Interviewer: How does an antibody grip greasy helical side chains bordered by acidic ones? That is the problem posed by this site on an HPt domain-containing protein from Pseudomonadaceae.

The target: MNEIHLDRDVLSTLKEVMEDGYLELLDTFLNDSEARLRVLHEARDAERLSATAHSFKGSSSNMGAIRLAELCGELEQRAKQPSLGGIEKLVSEIDSEFAHVRNLCREERESFHC

The starting Fv, numbered sequentially along each chain: VH: QVQLQESGPGLVKPSETLSLTCTVSGFSLNLNPVHWVRQAPGKGLEWLGVILADIFKRYNTPFTSRLTISVDTSKNQFSLKLSSVTAADTAVYYCARFISGALDHWGQGTLVTVSS VL: EIVLTQSPDFQSVTPKEKVTITCRASQSIGSKLHWYQQKPDQSPKLLIKHASTLESGIPSRFSGSGSGTDFTLTINSLEAEDAATYYCQQVEKDRATFGQGTKLEIK

Predicted starting complex, target first:
């Protein structure tokens, strides 16, 4: 599957707009995403899962993390169903996709200091 | 062409909540932070806060307990709510677009008077 | 928190003269200082960004210089329409601050 982990055109636009604030933008996204991911692993109820997935979907979409946003949208919908079957697999997929996004953001962060 | 326009009631009673909307066009609220700035009569510019979509927001420290800034990107709008207002909150309120450290486009401003 | 202090607060000026306004930052901000003009009953207007870069459409009689903590806005050969209040501004960690303003009046 040809997967786009991070839309570079979105990041390029944000870099131009934010200028020196771009690094703090990346750090804020990564830190907030780590916190949300911890909640997804810990949550035992549908409402907390759905709310966190919704929030994570929004920030991921705005940062150009398209696949991550799609997975969070799937989790949000799955959490509204009567059964929470398959939630652990989906959270694991989100974990894996965020690892890709995190690595790309760190590379972006390091190249900014040139 | 980039445009910003403030709207809301021009008169607010003390202790109530001031509520303003900024409607934008010609740029994306998903990609540009937007700021609220106010100016009391005869005084200088006072920064209130900033928001970028669902990514971040910051408030000027004196306002953190009273100020809420929010955005609705589907309506091209962002808003300001300032609670528990006093006469000291009488000002012209501006919204402005942020790009590259500067506020390159400003709304025309709306005067809000806090009076009984 | 970075404080921007402008000087002077007020200046009465004559057309055709060179006018200099200063802005001092409480900490080094590199070249990340921006200048605005505000005419009576109007919104602020961006003049100069990043200390010295003139915004599109701004007359070339305006110029800016400085870096670190000390910055200058210069109006070469003042025009009557330049009577306004001028503000410097910076952003640090997504937080903006403005200088207190410098008002120019025509004699």
């Amino acid at each position: 599957m040809n997967e786009i982990h991070l839309d570079r055109d979105v990041l390029s636009t944000l870099k131009e707009v934010m200028e020196d604030g771009y690094l703090e933008l990346l750090d804020t996204f990564l830190n907030d995403s780590e916190a949300r991911l911890r909640v997804l692993h810990e949550a035992r109820d549908a409402e907390r899962l759905s709310a966190t997935a919704h929030s994570f979907k929004g920030s991921s979409s705005n940062m150009g993390a398209i696949r991550l946003a799609e997975l969070c949208g799937e989790l949000e919908q799955r959490a509204k169903q009567p059964s929470l079957g398959g939630i652990e697999k989906l959270v694991s997929e989100i974990d894996s996709e965020f690892a890709h996004v995190r690595n790309l953001c760190r590379e972006e962060r390091e190249s900014f200091h040139c | 062409q980039v445009q910003l326009q403030e709207s809301g009631p021009g008169l607010v009673k003390p202790s109530e909540t001031l509520s303003l909307t900024c409607t934008v066009s010609g740029f994306s609220l998903n990609l540009n932070p937007v700021h609220w700035v106010r100016q009391a009569p005869g005084k200088g510019l006072e920064w209130l806060g900033v928001i970028l979509a669902d990514i971040f927001k910051r408030y000027n420290t004196p306002f953190t307990s009273r100020l809420t800034i929010s955005v609705d990107t589907s309506k091209n709008q962002f808003s300001l709510k300032l609670s528990s207002v006093t006469a000291a909150d009488t000002a012209v309120y501006y919204c402005a677009r942020f790009i590259s450290g500067a506020l390159d486009h400003w709304g025309q401003g709306t005067l809000v008077t806090v009076s009984s | 928190e970075i404080v921007l202090t402008q000087s002077p607060d007020f200046q009465s000026v004559t057309p055709k003269e060179k006018v200099t306004i200063t802005c001092r930052a409480s900490q080094s901000i590199g070249s990340k200082l921006h200048w605005y003009q505000q005419k009576p009953d109007q919104s602020p207007k961006l003049l100069i960004k990043h200390a010295s870069t003139l915004e599109s459409g701004i007359p070339s009689r305006f110029s800016g210089s400085g870096s670190g903590t000390d910055f200058t806005l210069t109006i070469n050969s003042l025009e009557a329409e330049d009577a306004a209040t001028y503000y410097c501004q910076q952003v640090e960690k997504d937080r903006a601050t403005f200088g207190q303003g410098t008002k120019l009046e025509i004699k």

Designer: Every structure and outcome here is computed, not measured.

Interviewer: The first step is heavy-chain L31→K, in CDR-H1, where leucine rests against target T13 and L14. What happens?

Designer: It is predicted to bind better and becomes the running best. Lysine keeps both contacts, probably through its hydrocarbon stem. Heavy-chain N30 gains contact with target N62, which may help, while heavy-chain N32 loses target V17.

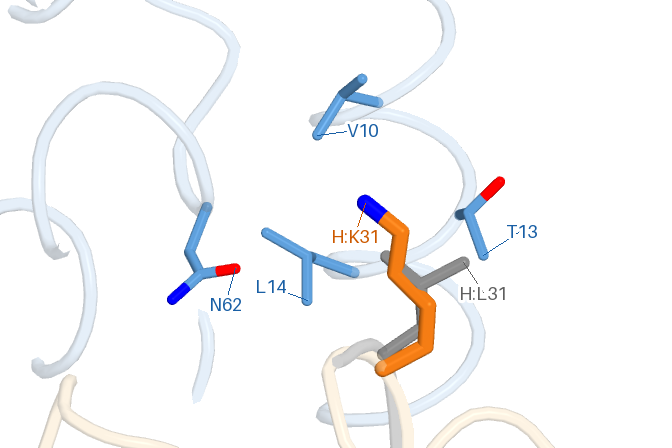
Heavy-chain L31→K, old side chain gray and new orange, with target V10, T13, L14 and N62 in blue. Each close-up shows one of several predicted models, with close polar atoms joined by dashes; a bond that most other predictions lack is treated as absent in the text.

Interviewer: And heavy-chain A53→G, in CDR-H2? Alanine grazes target N62.

Designer: That is inferior by the score, so alanine stays. Glycine makes no stable contact, and heavy-chain F98 loses target M18, perhaps because the loop loosens.

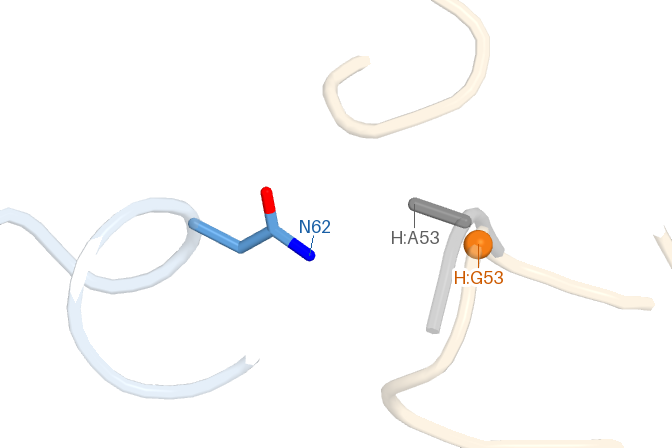
Heavy-chain A53→G beside target N62.

Interviewer: Heavy-chain S100, in CDR-H3, hydrogen-bonds to the target backbone at E16 and V17 and touches E19. What about S100→D?

Designer: It is predicted to impair binding severely, and no reliable pose emerges. Target E16 and E19 likely repel the added carboxylate.

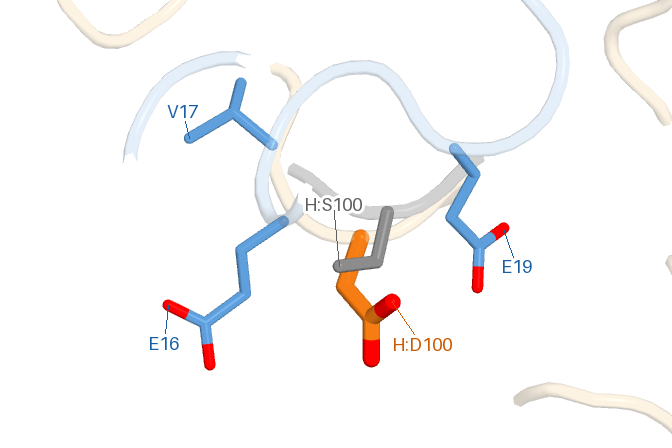
Heavy-chain S100→D overlaid on the earlier pose, near target E16, V17 and E19.

Interviewer: Next is heavy-chain K31→T/F56→M/I99→R. Lysine touches target T13 and L14, phenylalanine covers M18 and L25, and isoleucine skims V17.

Designer: The trio is predicted to boost binding and carries forward. Threonine keeps lysine's contacts, methionine only brushes target L25, and arginine forms a salt bridge with target E16. Heavy-chain N32, L52 and A53 gain packing, while N30 loses its packing and S100 a hydrogen bond. The charge pair may help, but no edit is isolated.

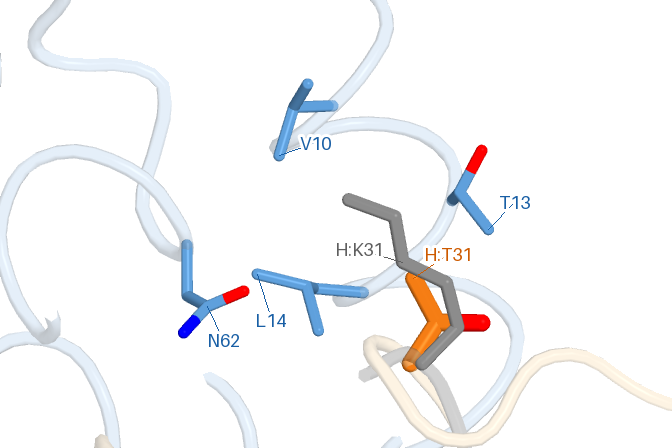
Heavy-chain K31→T beside target V10, T13, L14 and N62.

Interviewer: What of heavy-chain N30→T/P33→S/R99→L? Asparagine grazes target L14 and N62, proline sits against M18, and arginine pairs with E16.

Designer: This is predicted to bind far worse, with no dependable pose. Losing both the salt bridge and proline's rigidity could explain it.

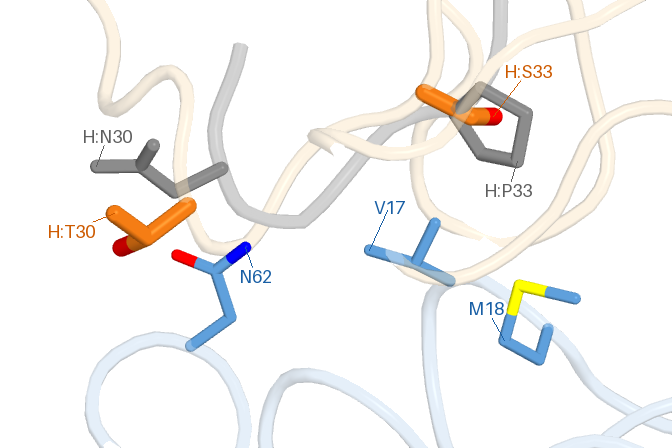
Heavy-chain N30→T/P33→S with target V17, M18 and N62.

Interviewer: And heavy-chain N32→M/I55→F? Asparagine touches target V17, while isoleucine nestles among L25, N62 and M63.

Designer: The pair is far inferior by the score, and its placement is uncertain. Either larger side chain might crowd the interface.

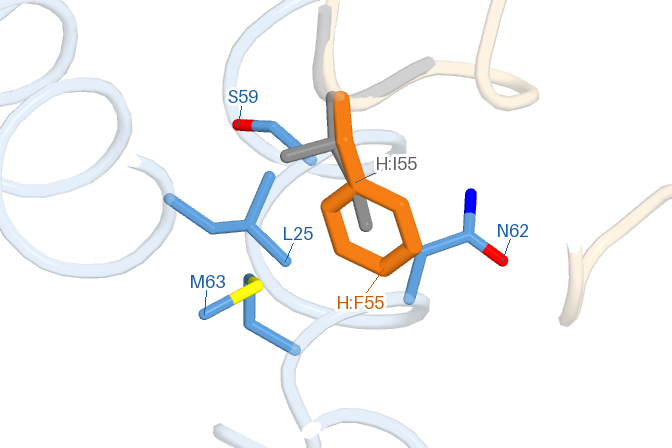
Heavy-chain I55→F overlaid on the earlier pose, among target L25, S59, N62 and M63.

Interviewer: Heavy-chain D54 lies against target G58. How does D54→S fare?

Designer: It is predicted to diminish binding sharply. Serine merely brushes target N62, heavy-chain N32 and A53 lose packing, and heavy-chain R58 loses its hydrogen bond to target T28. Aspartate may hold the loop in position.

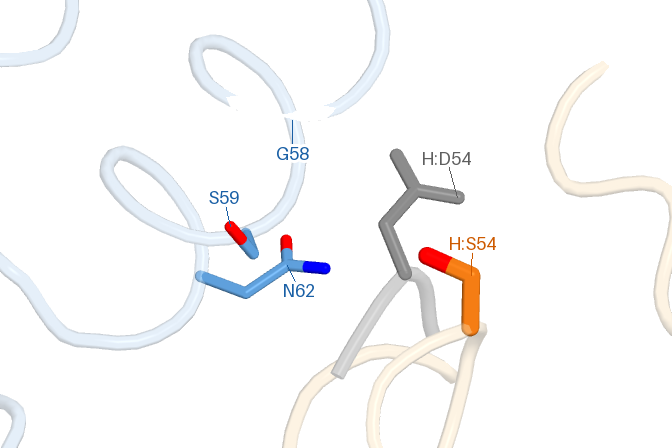
Heavy-chain D54→S near target G58, S59 and N62.

Interviewer: What about heavy-chain N32→L alone, at the contact with target V17?

Designer: It is predicted to bind much worse, leaving no trustworthy pose. Leucine is similar in size, so asparagine's polar amide may be what matters.

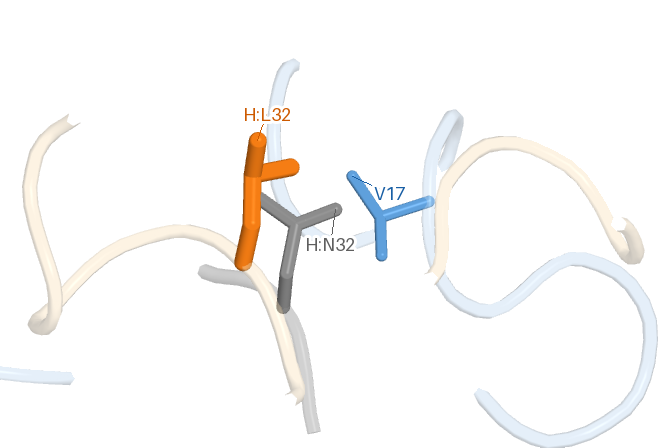
Heavy-chain N32→L beside target V17.

Interviewer: Then comes heavy-chain T31→L/A53→G. Threonine contacts target T13 and L14, and alanine now rests on N62.

Designer: Together they are predicted to improve binding, giving a new running best. Leucine keeps both contacts. Glycine hardly reaches target N62, but heavy-chain N30 and D54 gain backbone hydrogen bonds to that residue, perhaps because the loops can settle closer. The same glycine edit scores worse in the earlier background, so context seems to matter.

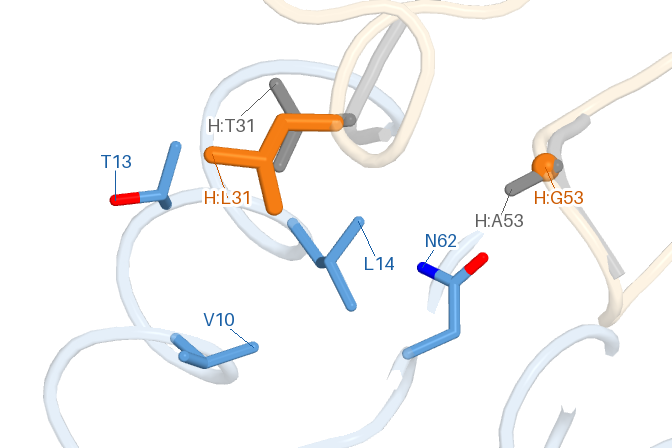
Heavy-chain T31→L/A53→G with target V10, T13, L14 and N62.

Interviewer: And heavy-chain N32→I/G53→Q/G101→T? The old residues lightly touch the target: the first at V17, the second at N62, the third at V17 and E19.

Designer: These are predicted to impair binding greatly, with no settled pose. The glycine sites may lack room, though the blame cannot be divided.

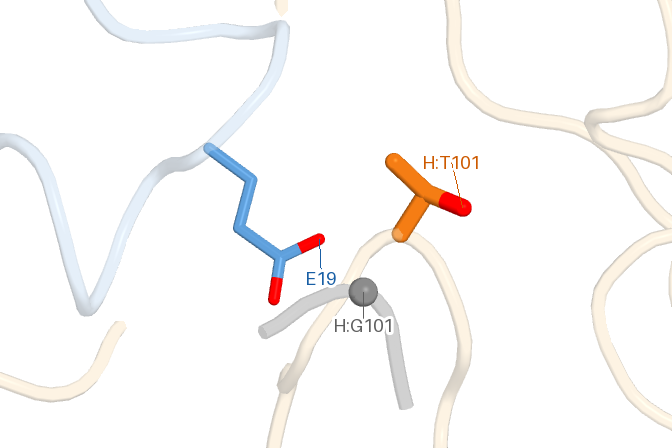
Heavy-chain G101→T beside target E19.

Interviewer: Heavy-chain L52 leans on target L25. What does L52→V do?

Designer: By the score, it is far inferior. Valine touches target M18 and L25, and heavy-chain P33 and M56 gain contacts, but both backbone hydrogen bonds to target N62 disappear. Extra packing apparently cannot replace them.

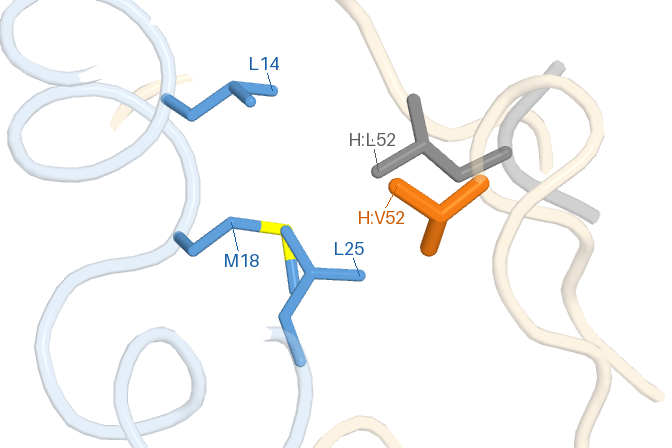
Heavy-chain L52→V near target L14, M18 and L25.

Interviewer: This step joins heavy-chain R58→G/S100→N with light-chain E92→R. Arginine pairs with target E24 and hydrogen-bonds to T28, serine engages E16, V17 and E19, and glutamate has no lasting contact.

Designer: The combination is predicted to bind worse. Glycine loses both interactions, asparagine keeps the backbone bonds but leaves target E19, and light-chain R92 finds no steady partner. Removing the heavy-chain arginine is a plausible cause.

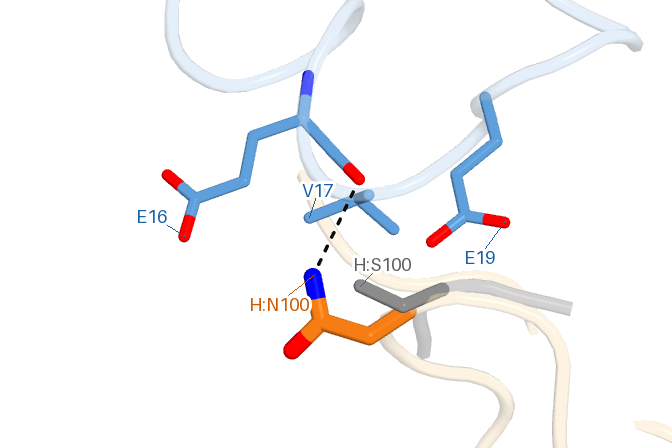
Heavy-chain S100→N with target E16, V17 and E19.

Interviewer: What about heavy-chain L52→F with light-chain D94→E? Leucine touches target L25, and aspartate sits near the like-charged target E24.

Designer: They are predicted to diminish binding substantially. Phenylalanine reaches target L14, M18 and L25, but heavy-chain M56 loses target L25, and heavy-chain R58 its bond to target T28. The like charges remain close. The ring may displace its neighbours.

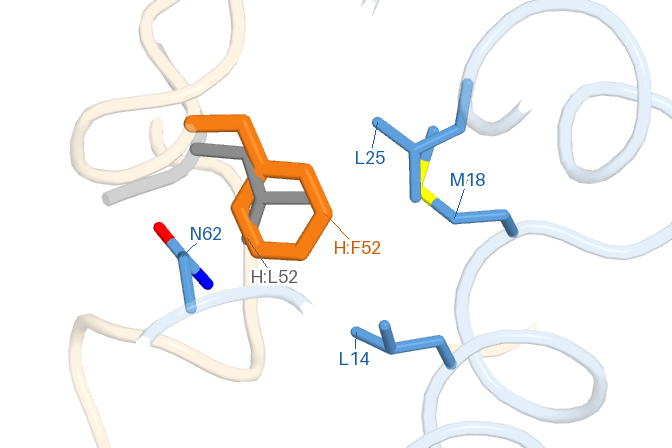
Heavy-chain L52→F among target L14, M18, L25 and N62.

Interviewer: And heavy-chain G53→D, where glycine skims target N62?

Designer: It is far inferior by the score and cannot be placed reliably. A charged side chain probably fits poorly in such close quarters.

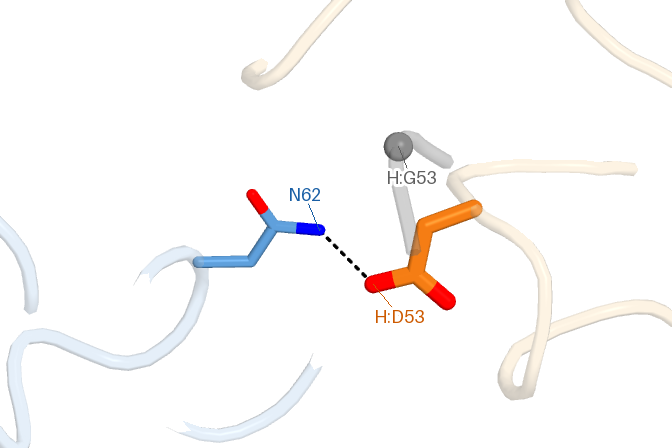
Heavy-chain G53→D beside target N62.

Interviewer: How does heavy-chain R58→G do alone, at the contacts with target E24 and T28?

Designer: It is predicted to impair binding. Glycine holds neither partner, supporting the idea that this loss also hurts the earlier combination.

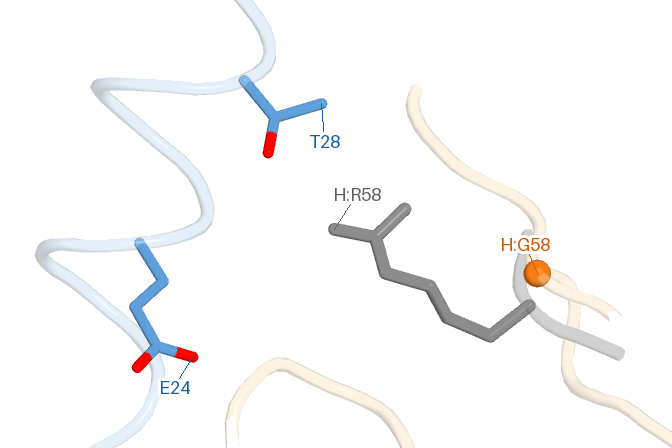
Heavy-chain R58→G near target E24 and T28.

Interviewer: Consider heavy-chain I55→T/F98→Y. Isoleucine contacts target L25, S59, N62 and M63, and phenylalanine covers V17 and M18.

Designer: That variant is predicted to bind far worse, without a credible pose. Each edit brings a hydroxyl to a largely greasy contact, where burial may be costly.

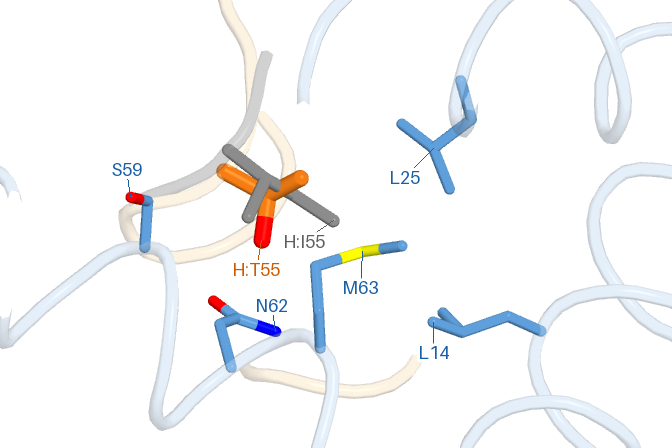
Heavy-chain I55→T overlaid on the earlier pose, among target L14, L25, S59, N62 and M63.

Interviewer: And heavy-chain R58→K with light-chain D94→P? Arginine holds target E24 and T28, and aspartate lies near that same E24.

Designer: The pair is predicted to diminish binding steeply, and its pose is unresolved. Lysine may miss arginine's hydrogen bonding, or proline may distort CDR-L3; no contacts are available to decide.

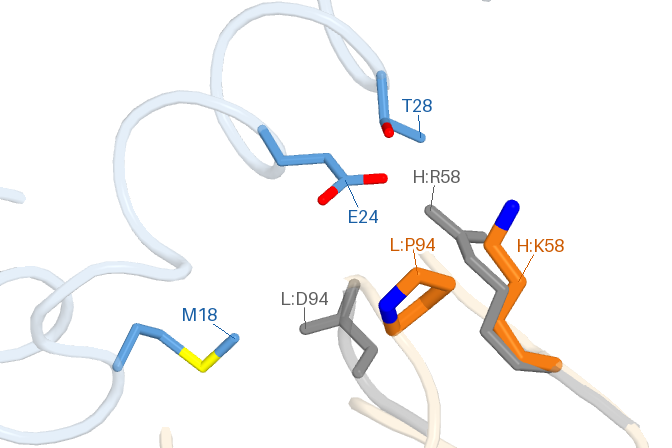
Light-chain D94→P and heavy-chain R58→K overlaid on the earlier pose, near target M18, E24 and T28.

Interviewer: Which design ranks highest overall?

Designer: The running best from the ninth step, which differs from the start by heavy-chain A53→G/F56→M/I99→R. It is predicted to bind far better than the start, with moderate confidence in the modelled interface.

Its sequence: VH: QVQLQESGPGLVKPSETLSLTCTVSGFSLNLNPVHWVRQAPGKGLEWLGVILGDIMKRYNTPFTSRLTISVDTSKNQFSLKLSSVTAADTAVYYCARFRSGALDHWGQGTLVTVSS VL: EIVLTQSPDFQSVTPKEKVTITCRASQSIGSKLHWYQQKPDQSPKLLIKHASTLESGIPSRFSGSGSGTDFTLTINSLEAEDAATYYCQQVEKDRATFGQGTKLEIK

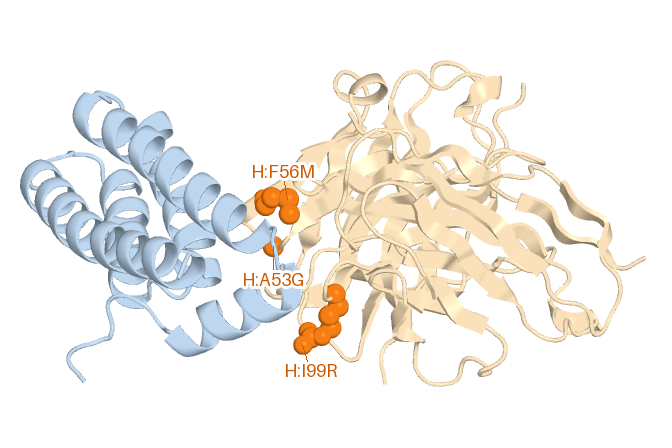
The final complex, target pale blue and binder pale orange, with side chains that differ from the start as orange spheres.

Interviewer: So what does this target want from a binder?

Designer: The predictions favor a hydrophobic centre: heavy-chain L31 on target T13 and L14, heavy-chain P33 and F98 on target M18, and heavy-chain L52, I55 and M56 around target L25. They also favor backbone hydrogen bonds linking heavy-chain N30 and D54 to target N62, with a tiny residue at heavy-chain 53.

At the acidic rim, they favor positive charges and hydrogen-bond donors. Heavy-chain R58 meets target E24 and T28, heavy-chain S100 holds the target backbone, and light-chain K32 and H50 meet target D20 and E19 respectively. Heavy-chain R99 suits that pattern, although its salt bridge is not evident in the final model.

They disfavor an acid at heavy-chain 53 or 100, hydrophobic replacements for heavy-chain N32, resizing heavy-chain L52, and trimming heavy-chain D54 or R58. Added packing appears a poor trade when it costs the surrounding hydrogen bonds.